Client: The target is tRNA threonylcarbamoyladenosine biosynthesis protein TsaE, from Actinomycetota.

Target sequence: MHLEILSESPGMTIELGKNFSKILTGGDIIIFSGELGGGKTTFISGLAGGLGVRENLSSPSFTILNQYQAGKLKLVHIDFYRLDGIDEFDNIGLDDHIYDSSSVICIEWGEKIQEYIKKDYLNICFNYIIEDGDSINKRIITFNSSNSYWDKKLAKLKKVLARVDIKYI

Starting minibinder: SEREKRVEAWKREILRETRGMAERDRYLIFLLFEYESLANDISKESFEEFMKEVRKAKAEGVKDIDKLLEKLEKILQ

Co-folded model of the target and the binder:
Amino acid sequence: MHLEILSESPGMTIELGKNFSKILTGGDIIIFSGELGGGKTTFISGLAGGLGVRENLSSPSFTILNQYQAGKLKLVHIDFYRLDGIDEFDNIGLDDHIYDSSSVICIEWGEKIQEYIKKDYLNICFNYIIEDGDSINKRIITFNSSNSYWDKKLAKLKKVLARVDIKYI
Amino acid sequence: SEREKRVEAWKREILRETRGMAERDRYLIFLLFEYESLANDISKESFEEFMKEVRKAKAEGVKDIDKLLEKLEKILQ
Repeated sequence: MHLEILSESPGMTIELGKNFSKILTGGDIIIFSGELGGGKTTFISGLAGGLGVRENLSSPSFTILNQYQAGKLKLVHIDFYRLDGIDEFDNIGLDDHIYDSSSVICIEWGEKIQEYIKKDYLNICFNYIIEDGDSINKRIITFNSSNSYWDKKLAKLKKVLARVDIKYI
Repeated sequence: SEREKRVEAWKREILRETRGMAERDRYLIFLLFEYESLANDISKESFEEFMKEVRKAKAEGVKDIDKLLEKLEKILQ
């Protein structure tokens, strides 16, 4: 299943992340990809807020993995950019987090690990739209599911977005 | 908001000014700024100092990205 959303502003990207959090449950895995400055961090901040994370998010690039309390859930934020191989994935205890049913897992640069994740996951890709020069606030945010679990969750997301008048392509 | 517009303009400046750096260094510098801008209300003076250090690092070549990131983090806090 494929869902594509035009975001007109950083504020809209935050709201999209917040509304996306409404369909998340423990054990869910989201892999984020796309262009630098494409809105991943902005979206994740909205997602975290929607889950009930009260503290500001810290960059995972220093520590590779950060954890946040989100009510009864735990938000786990991982960035694989610094890691170069599968042996390093074992060193961070990736399996312990992936199979924790109380955790929602957000992965940046997950292209390096996709083939090693044995659970169903959702891909969200972030891109610029270049219409009128170098700088534009518009983003294309693409939700891609290749499994029945996330197909059903994306169908629920469509209902959530309809209630708040967020349109999809 | 005016803060939101200012931060977005600064993000674009960082992306422009870091073109030609190693992609790893560019990514980590930008990511640091993104997260610090969520945590802090970054002053114009702090951003100017941040950009001064980024331009200096670009001109000299980044030898230790972690030391640069630590310096940049202190500037933004």

Consultant: All structures and outcomes here are computed rather than measured, with each swap's effect inferred from a prediction of the complex.

Client: The first round puts p.Glu34Asn and p.Tyr35Thr into the binder's second helix. What happens?

Consultant: The pair is predicted to diminish binding sharply, so the starting design remains the baseline. There, Glu34 hydrogen-bonds to target Thr41, while Tyr35 lies against target Thr41, Leu57 through Pro60 and His77, and hydrogen-bonds to His77 and Glu108. The variant cannot be placed reliably. Threonine is probably too short for that site, though either swap could be responsible.

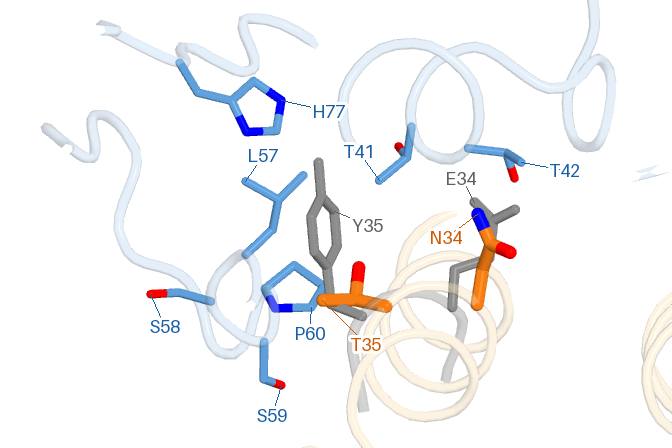
Swaps p.Tyr35Thr and p.Glu34Asn, old side chains gray and new orange, with target Thr41, Leu57, Pro60 and His77 in blue. Each close-up shows one of several predicted models, with close polar atoms joined by dashes; a bond that most other predictions lack is treated as absent in the text.

Client: What about p.Tyr35Phe with p.Leu38Ile, on the same helix?

Consultant: That ranks lower, and the baseline stays. Phenylalanine keeps the ring but lacks the hydroxyl for bonding to target His77 and Glu108, whereas Leu38 only grazes target Thr41, Ser45 and Asn56. The hydroxyl is the likelier loss, but the variant's placement is too uncertain to confirm it.

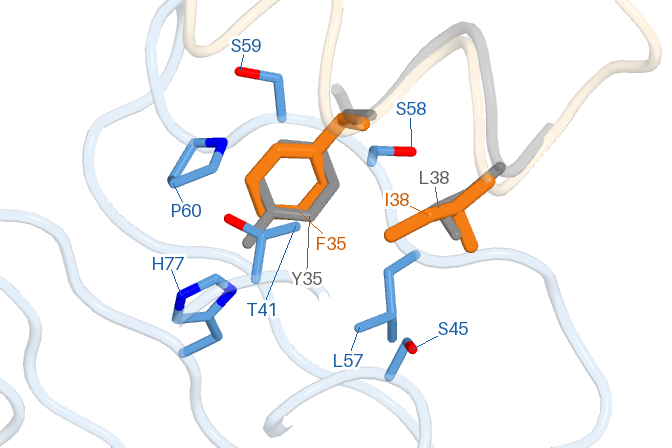
Swaps p.Tyr35Phe and p.Leu38Ile with target Thr41, Ser45, Pro60 and His77.

Client: And p.Tyr27Ile with p.Tyr35Ser, also in helix 2?

Consultant: This variant is far less likely to bind, by the model, and is dropped. Baseline Tyr27 rests against target Leu36, Asp79, Tyr81 and Trp109, hydrogen-bonding to Asp79 and Trp109. No dependable complex emerges, plausibly because neither replacement offers tyrosine's broad ring or reach.

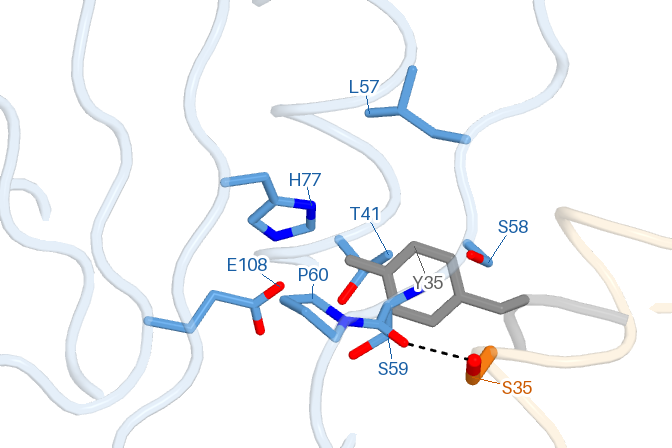
Swap p.Tyr35Ser with target Thr41, Pro60, His77 and Glu108.

Client: How do p.Glu4Thr and p.Leu15Phe fare in helix 1?

Consultant: They are predicted to be strongly deleterious and are not kept. Glu4 only brushes target Pro10 and Gly11, while Leu15 makes a hydrophobic contact with target Leu36. A bulky ring may crowd that spot, but without a trustworthy variant structure, and with both positions changed, this is conjecture.

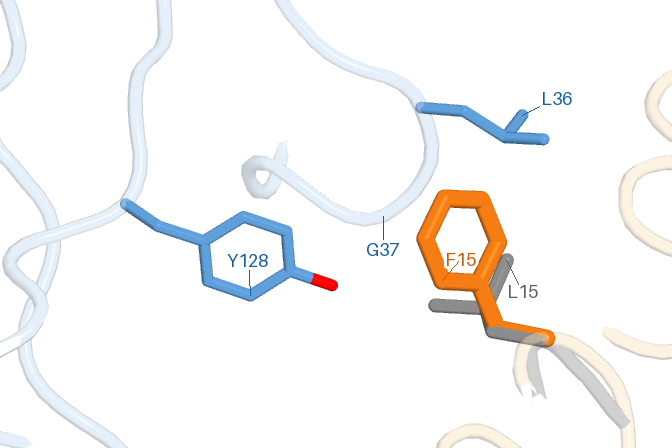
Swap p.Leu15Phe, laid onto the earlier design's pose, with target Leu36, Gly37 and Tyr128.

Client: What comes of p.Tyr27Phe plus p.Leu69Val, the latter in helix 4?

Consultant: The design ranks far lower, leaving the baseline unchanged. Position 27 loses the hydroxyl suited to target Asp79 and Trp109, and valine may fall short of target Phe62, which Leu69 touches. Either could matter, and the prediction settles on no clear arrangement.

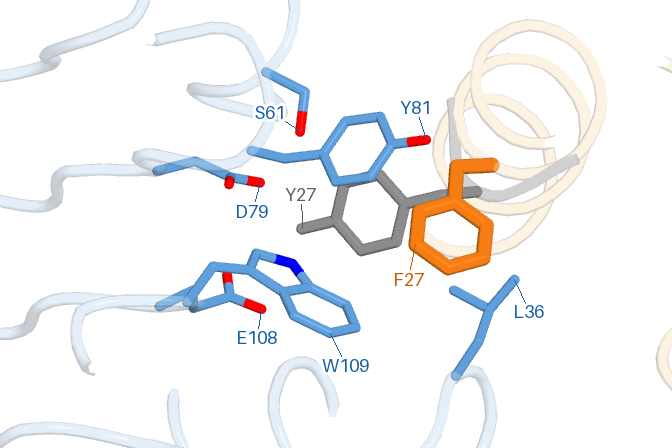
Swap p.Tyr27Phe with target Leu36, Asp79, Tyr81 and Trp109.

Client: This round has p.Leu28Phe and p.Leu31Gln, in helix 2. How does it go?

Consultant: It is predicted to boost binding and becomes the baseline. Leu28 touches target Arg82, whereas Phe28 also reaches Ser61 and Tyr81. Leu31 hardly meets the polar target patch of Thr41, Ser59, Ser61 and Asp79, while Gln31 hydrogen-bonds to Thr41. Broader packing, a better polar match or both may outweigh the loss of binder Glu23's backbone hydrogen bond to target Tyr81.

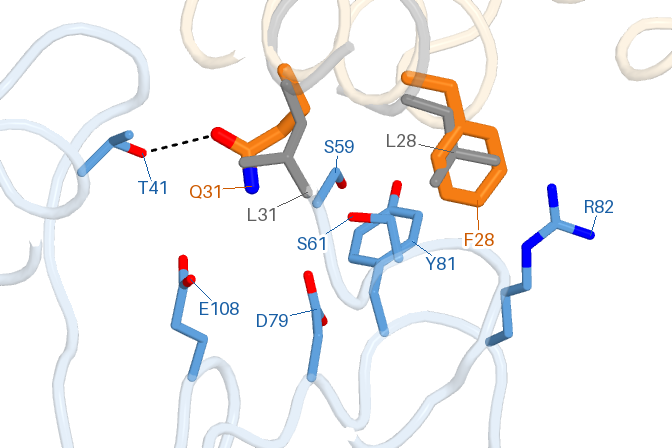
Swaps p.Leu31Gln and p.Leu28Phe with target Thr41, Ser61, Tyr81 and Arg82.

Client: What about p.Lys5Glu and p.Trp10Tyr in helix 1?

Consultant: The pair ranks higher, and both carry forward. Neither position has a steady target contact before or after, and binder Leu38 loses its packing against target Thr41. The contacts do not explain this gain.

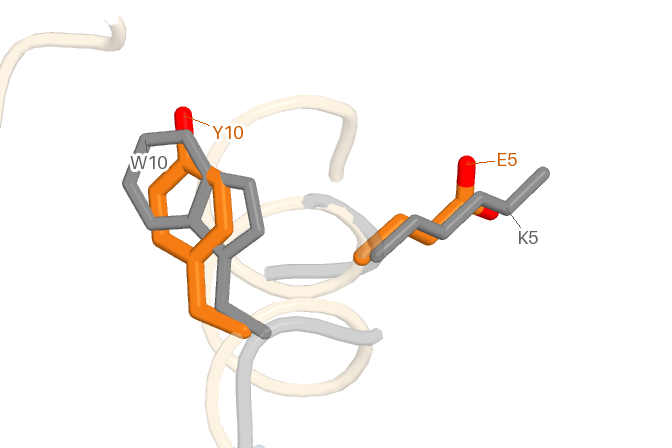
Swaps p.Lys5Glu and p.Trp10Tyr, with no target residue close enough to draw.

Client: And p.Leu15Ile by itself?

Consultant: It is predicted to diminish binding, so leucine stays. Leu15 sits against target Leu36, but isoleucine merely skims Leu36, Gly37 and Tyr128, and binder Tyr27 also loses contact with Leu36. Shape seems to matter beyond hydrophobicity: isoleucine branches nearer the backbone, and the earlier phenylalanine variant fares poorly too.

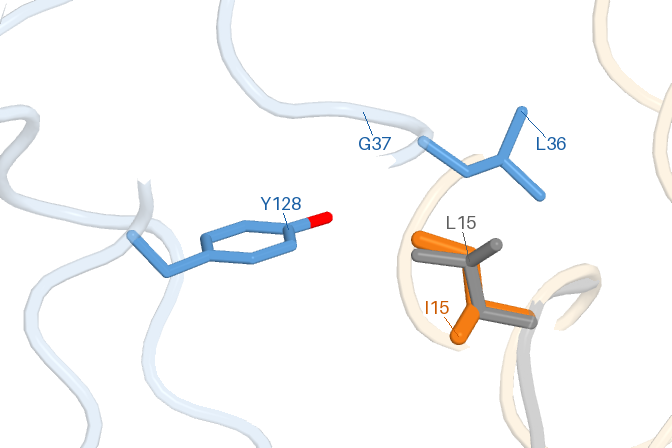
Swap p.Leu15Ile with target Leu36, Gly37 and Tyr128.

Client: How about p.Glu8Asn with p.Arg12Lys, along that helix?

Consultant: Together they are predicted to be deleterious and are discarded. Glu8 touches target Pro10 and forms a salt bridge with Arg139; Asn8 instead hydrogen-bonds to target Asn137. Arg12 leans on target Ile136, while Lys12 scarcely reaches Asp134 through Ile136. Losing the charge pair or the packing could each contribute.

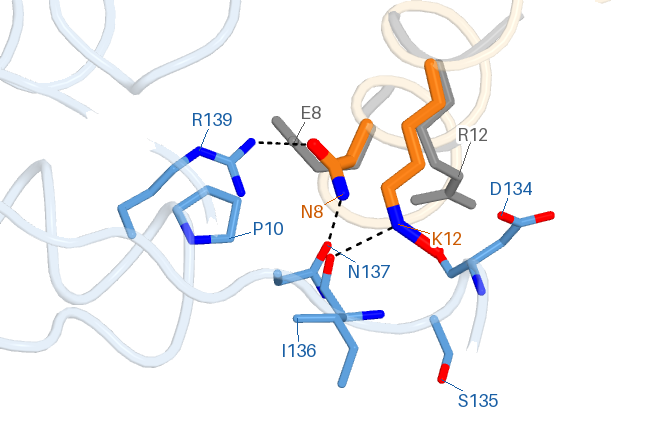
Swaps p.Glu8Asn and p.Arg12Lys with target Pro10, Ile136, Asn137 and Arg139.

Client: Back in helix 2, what do p.Phe30Trp and p.Ala39Tyr do?

Consultant: They make the design less likely to bind, by the model, so the baseline holds. Trp30 covers target Leu36 and Gly37, as Phe30 does. Tyr39 keeps alanine's contact with target Asn56 and adds packing against Leu57 and a hydrogen bond to its backbone. Binder Gln31 gains a hydrogen bond to target Ser61, and binder Leu38 regains target Thr41. These added contacts leave the decline unexplained.

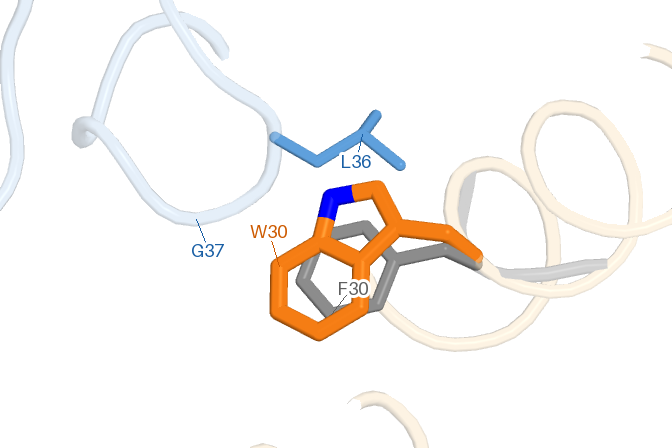
Swap p.Phe30Trp with target Leu36 and Gly37.

Client: And p.Phe30Met, together with p.Glu73Lys in helix 4?

Consultant: That is predicted to be beneficial and becomes the baseline. Met30 still covers target Leu36 and Gly37, and position 73 has no steady target contact either way. Binder Lys11 now meets target Gly37, though near the like-charged Arg139. Binder Gln31 bonds to target Ser61, and binder Tyr27 loses target Leu36. Flexible methionine may fit this loop better than either ring, but its effect is not isolated.

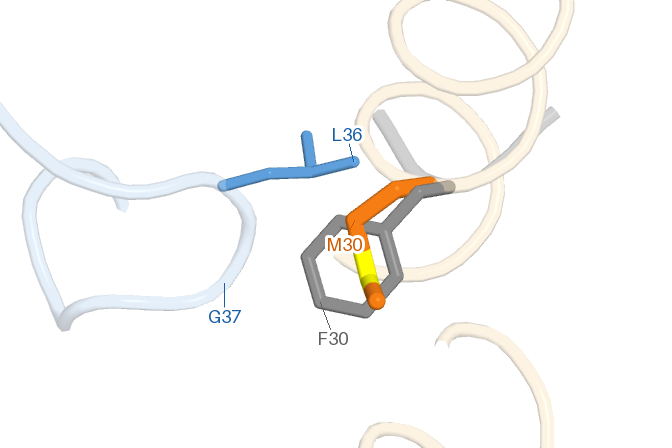
Swap p.Phe30Met with target Leu36 and Gly37.

Client: What does p.Glu4Leu do, early in helix 1?

Consultant: It is predicted to boost binding and joins the baseline. Glu4 by now rests on target Pro10; leucine keeps that contact and adds Ile14 on the same target helix. A nonpolar side chain probably suits this hydrophobic patch better than a carboxylate.

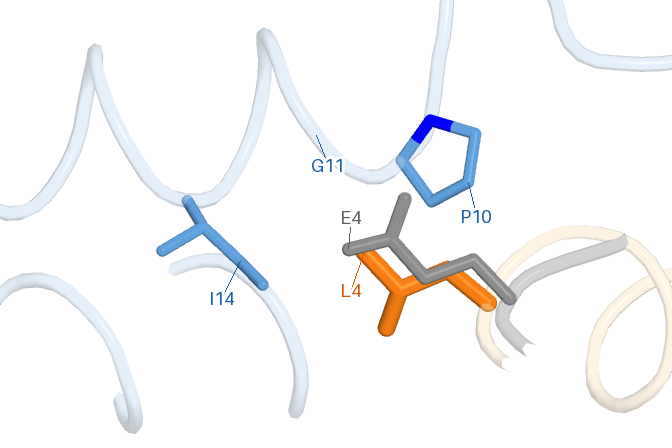
Swap p.Glu4Leu with target Pro10, Gly11 and Ile14.

Client: And p.Leu4Ile at that same position?

Consultant: It ranks lower, so Leu4 remains. Isoleucine retains target Pro10 but, like glutamate, misses Ile14. This suggests that leucine's advantage lies in reaching Ile14, beyond simply being nonpolar.

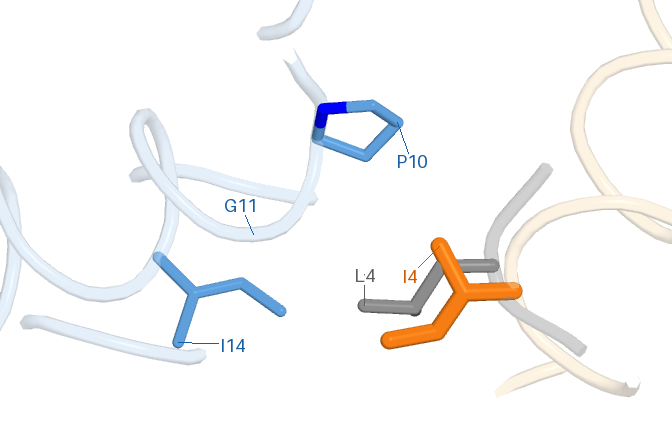
Swap p.Leu4Ile with target Pro10, Gly11 and Ile14.

Client: How does a round with p.Glu5Lys and p.Tyr35Arg turn out?

Consultant: It is predicted to diminish binding greatly, and neither swap is kept. Glu5 only brushes target Asn137, and Lys5 has no steady partner. Arg35 hydrogen-bonds to target His77 and forms a salt bridge with Glu108, but of tyrosine's broad packing only target Ser58 remains. Binder Phe28 loses target Ser61, and binder Gln31 loses its bonds to Ser59 and Ser61. A charge pair apparently cannot replace the ring, although position 5 may contribute.

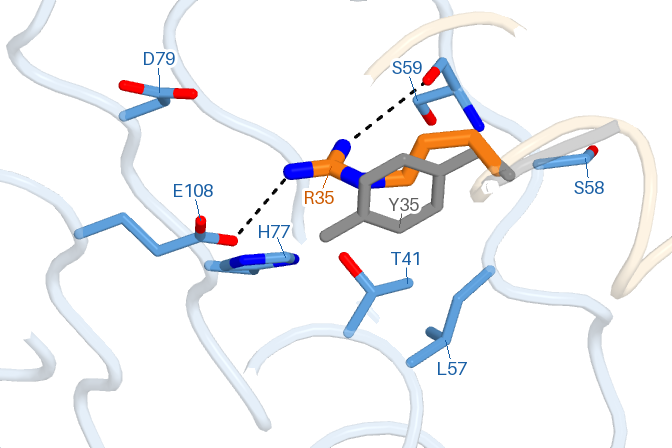
Swap p.Tyr35Arg with target Thr41, Ser58, His77 and Glu108.

Client: What about p.Gln31Asp in helix 2?

Consultant: It is predicted to be roughly neutral, and the baseline keeps glutamine. Gln31 now hydrogen-bonds to target Ser59, Ser61 and Asp79. Aspartate keeps the serine bonds but puts a negative charge beside Asp79. Binder Arg12 loses its bond to target Asn137, and binder Tyr27 and Asp66 lose packing with target Asp79 and Phe62, respectively. The serine bonds may matter most, though it is unclear why the losses cost so little.

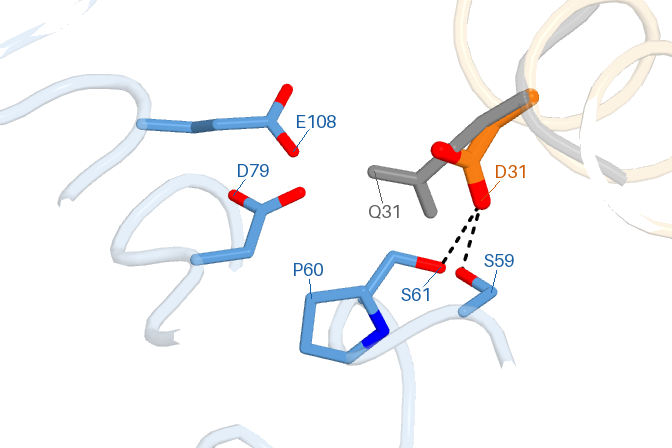
Swap p.Gln31Asp with target Ser59, Ser61 and Asp79.

Client: Which design is best overall?

Consultant: The one carrying p.Glu4Leu, p.Lys5Glu, p.Trp10Tyr, p.Leu28Phe, p.Phe30Met, p.Leu31Gln and p.Glu73Lys. It ranks far higher than the start, with a confidently predicted interface.

Final sequence: SERLERVEAYKREILRETRGMAERDRYFIMQLFEYESLANDISKESFEEFMKEVRKAKAEGVKDIDKLLEKLKKILQ

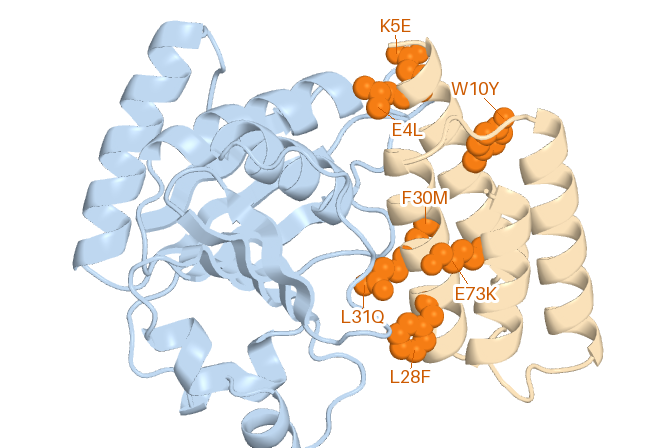
The whole final complex, target pale blue and binder pale orange, with side chains that differ from the start as orange spheres.

Client: So what does this target want from a binder?

Consultant: The predictions favor an interface centered on helix 2, with tyrosines that combine packing and hydrogen bonding: Tyr35 at the target's Leu57 to Pro60 loop, His77 and Glu108, and Tyr27 at target Asp79, Tyr81 and Trp109. Every replacement of either ranks lower, though always alongside another swap. Paired swaps also support Phe28 against target Tyr81 and Arg82, Met30 over target Leu36 and Gly37, and a polar residue at 31, where glutamine and aspartate fare similarly beside the target's serines.

On helix 1, they favor leucine at 4 for target Pro10 and Ile14, leucine at 15 for target Leu36 and Tyr128, and keeping Glu8 and Arg12 opposite target Arg139 and Ile136. On helix 4, Leu69 meets target Phe62, and Asp66, never varied, pairs with target Arg82.

They argue against isoleucine at 4 or 15, against enlarging 30 and 39 together, and against stripping Tyr27 or Tyr35 of its ring or hydroxyl.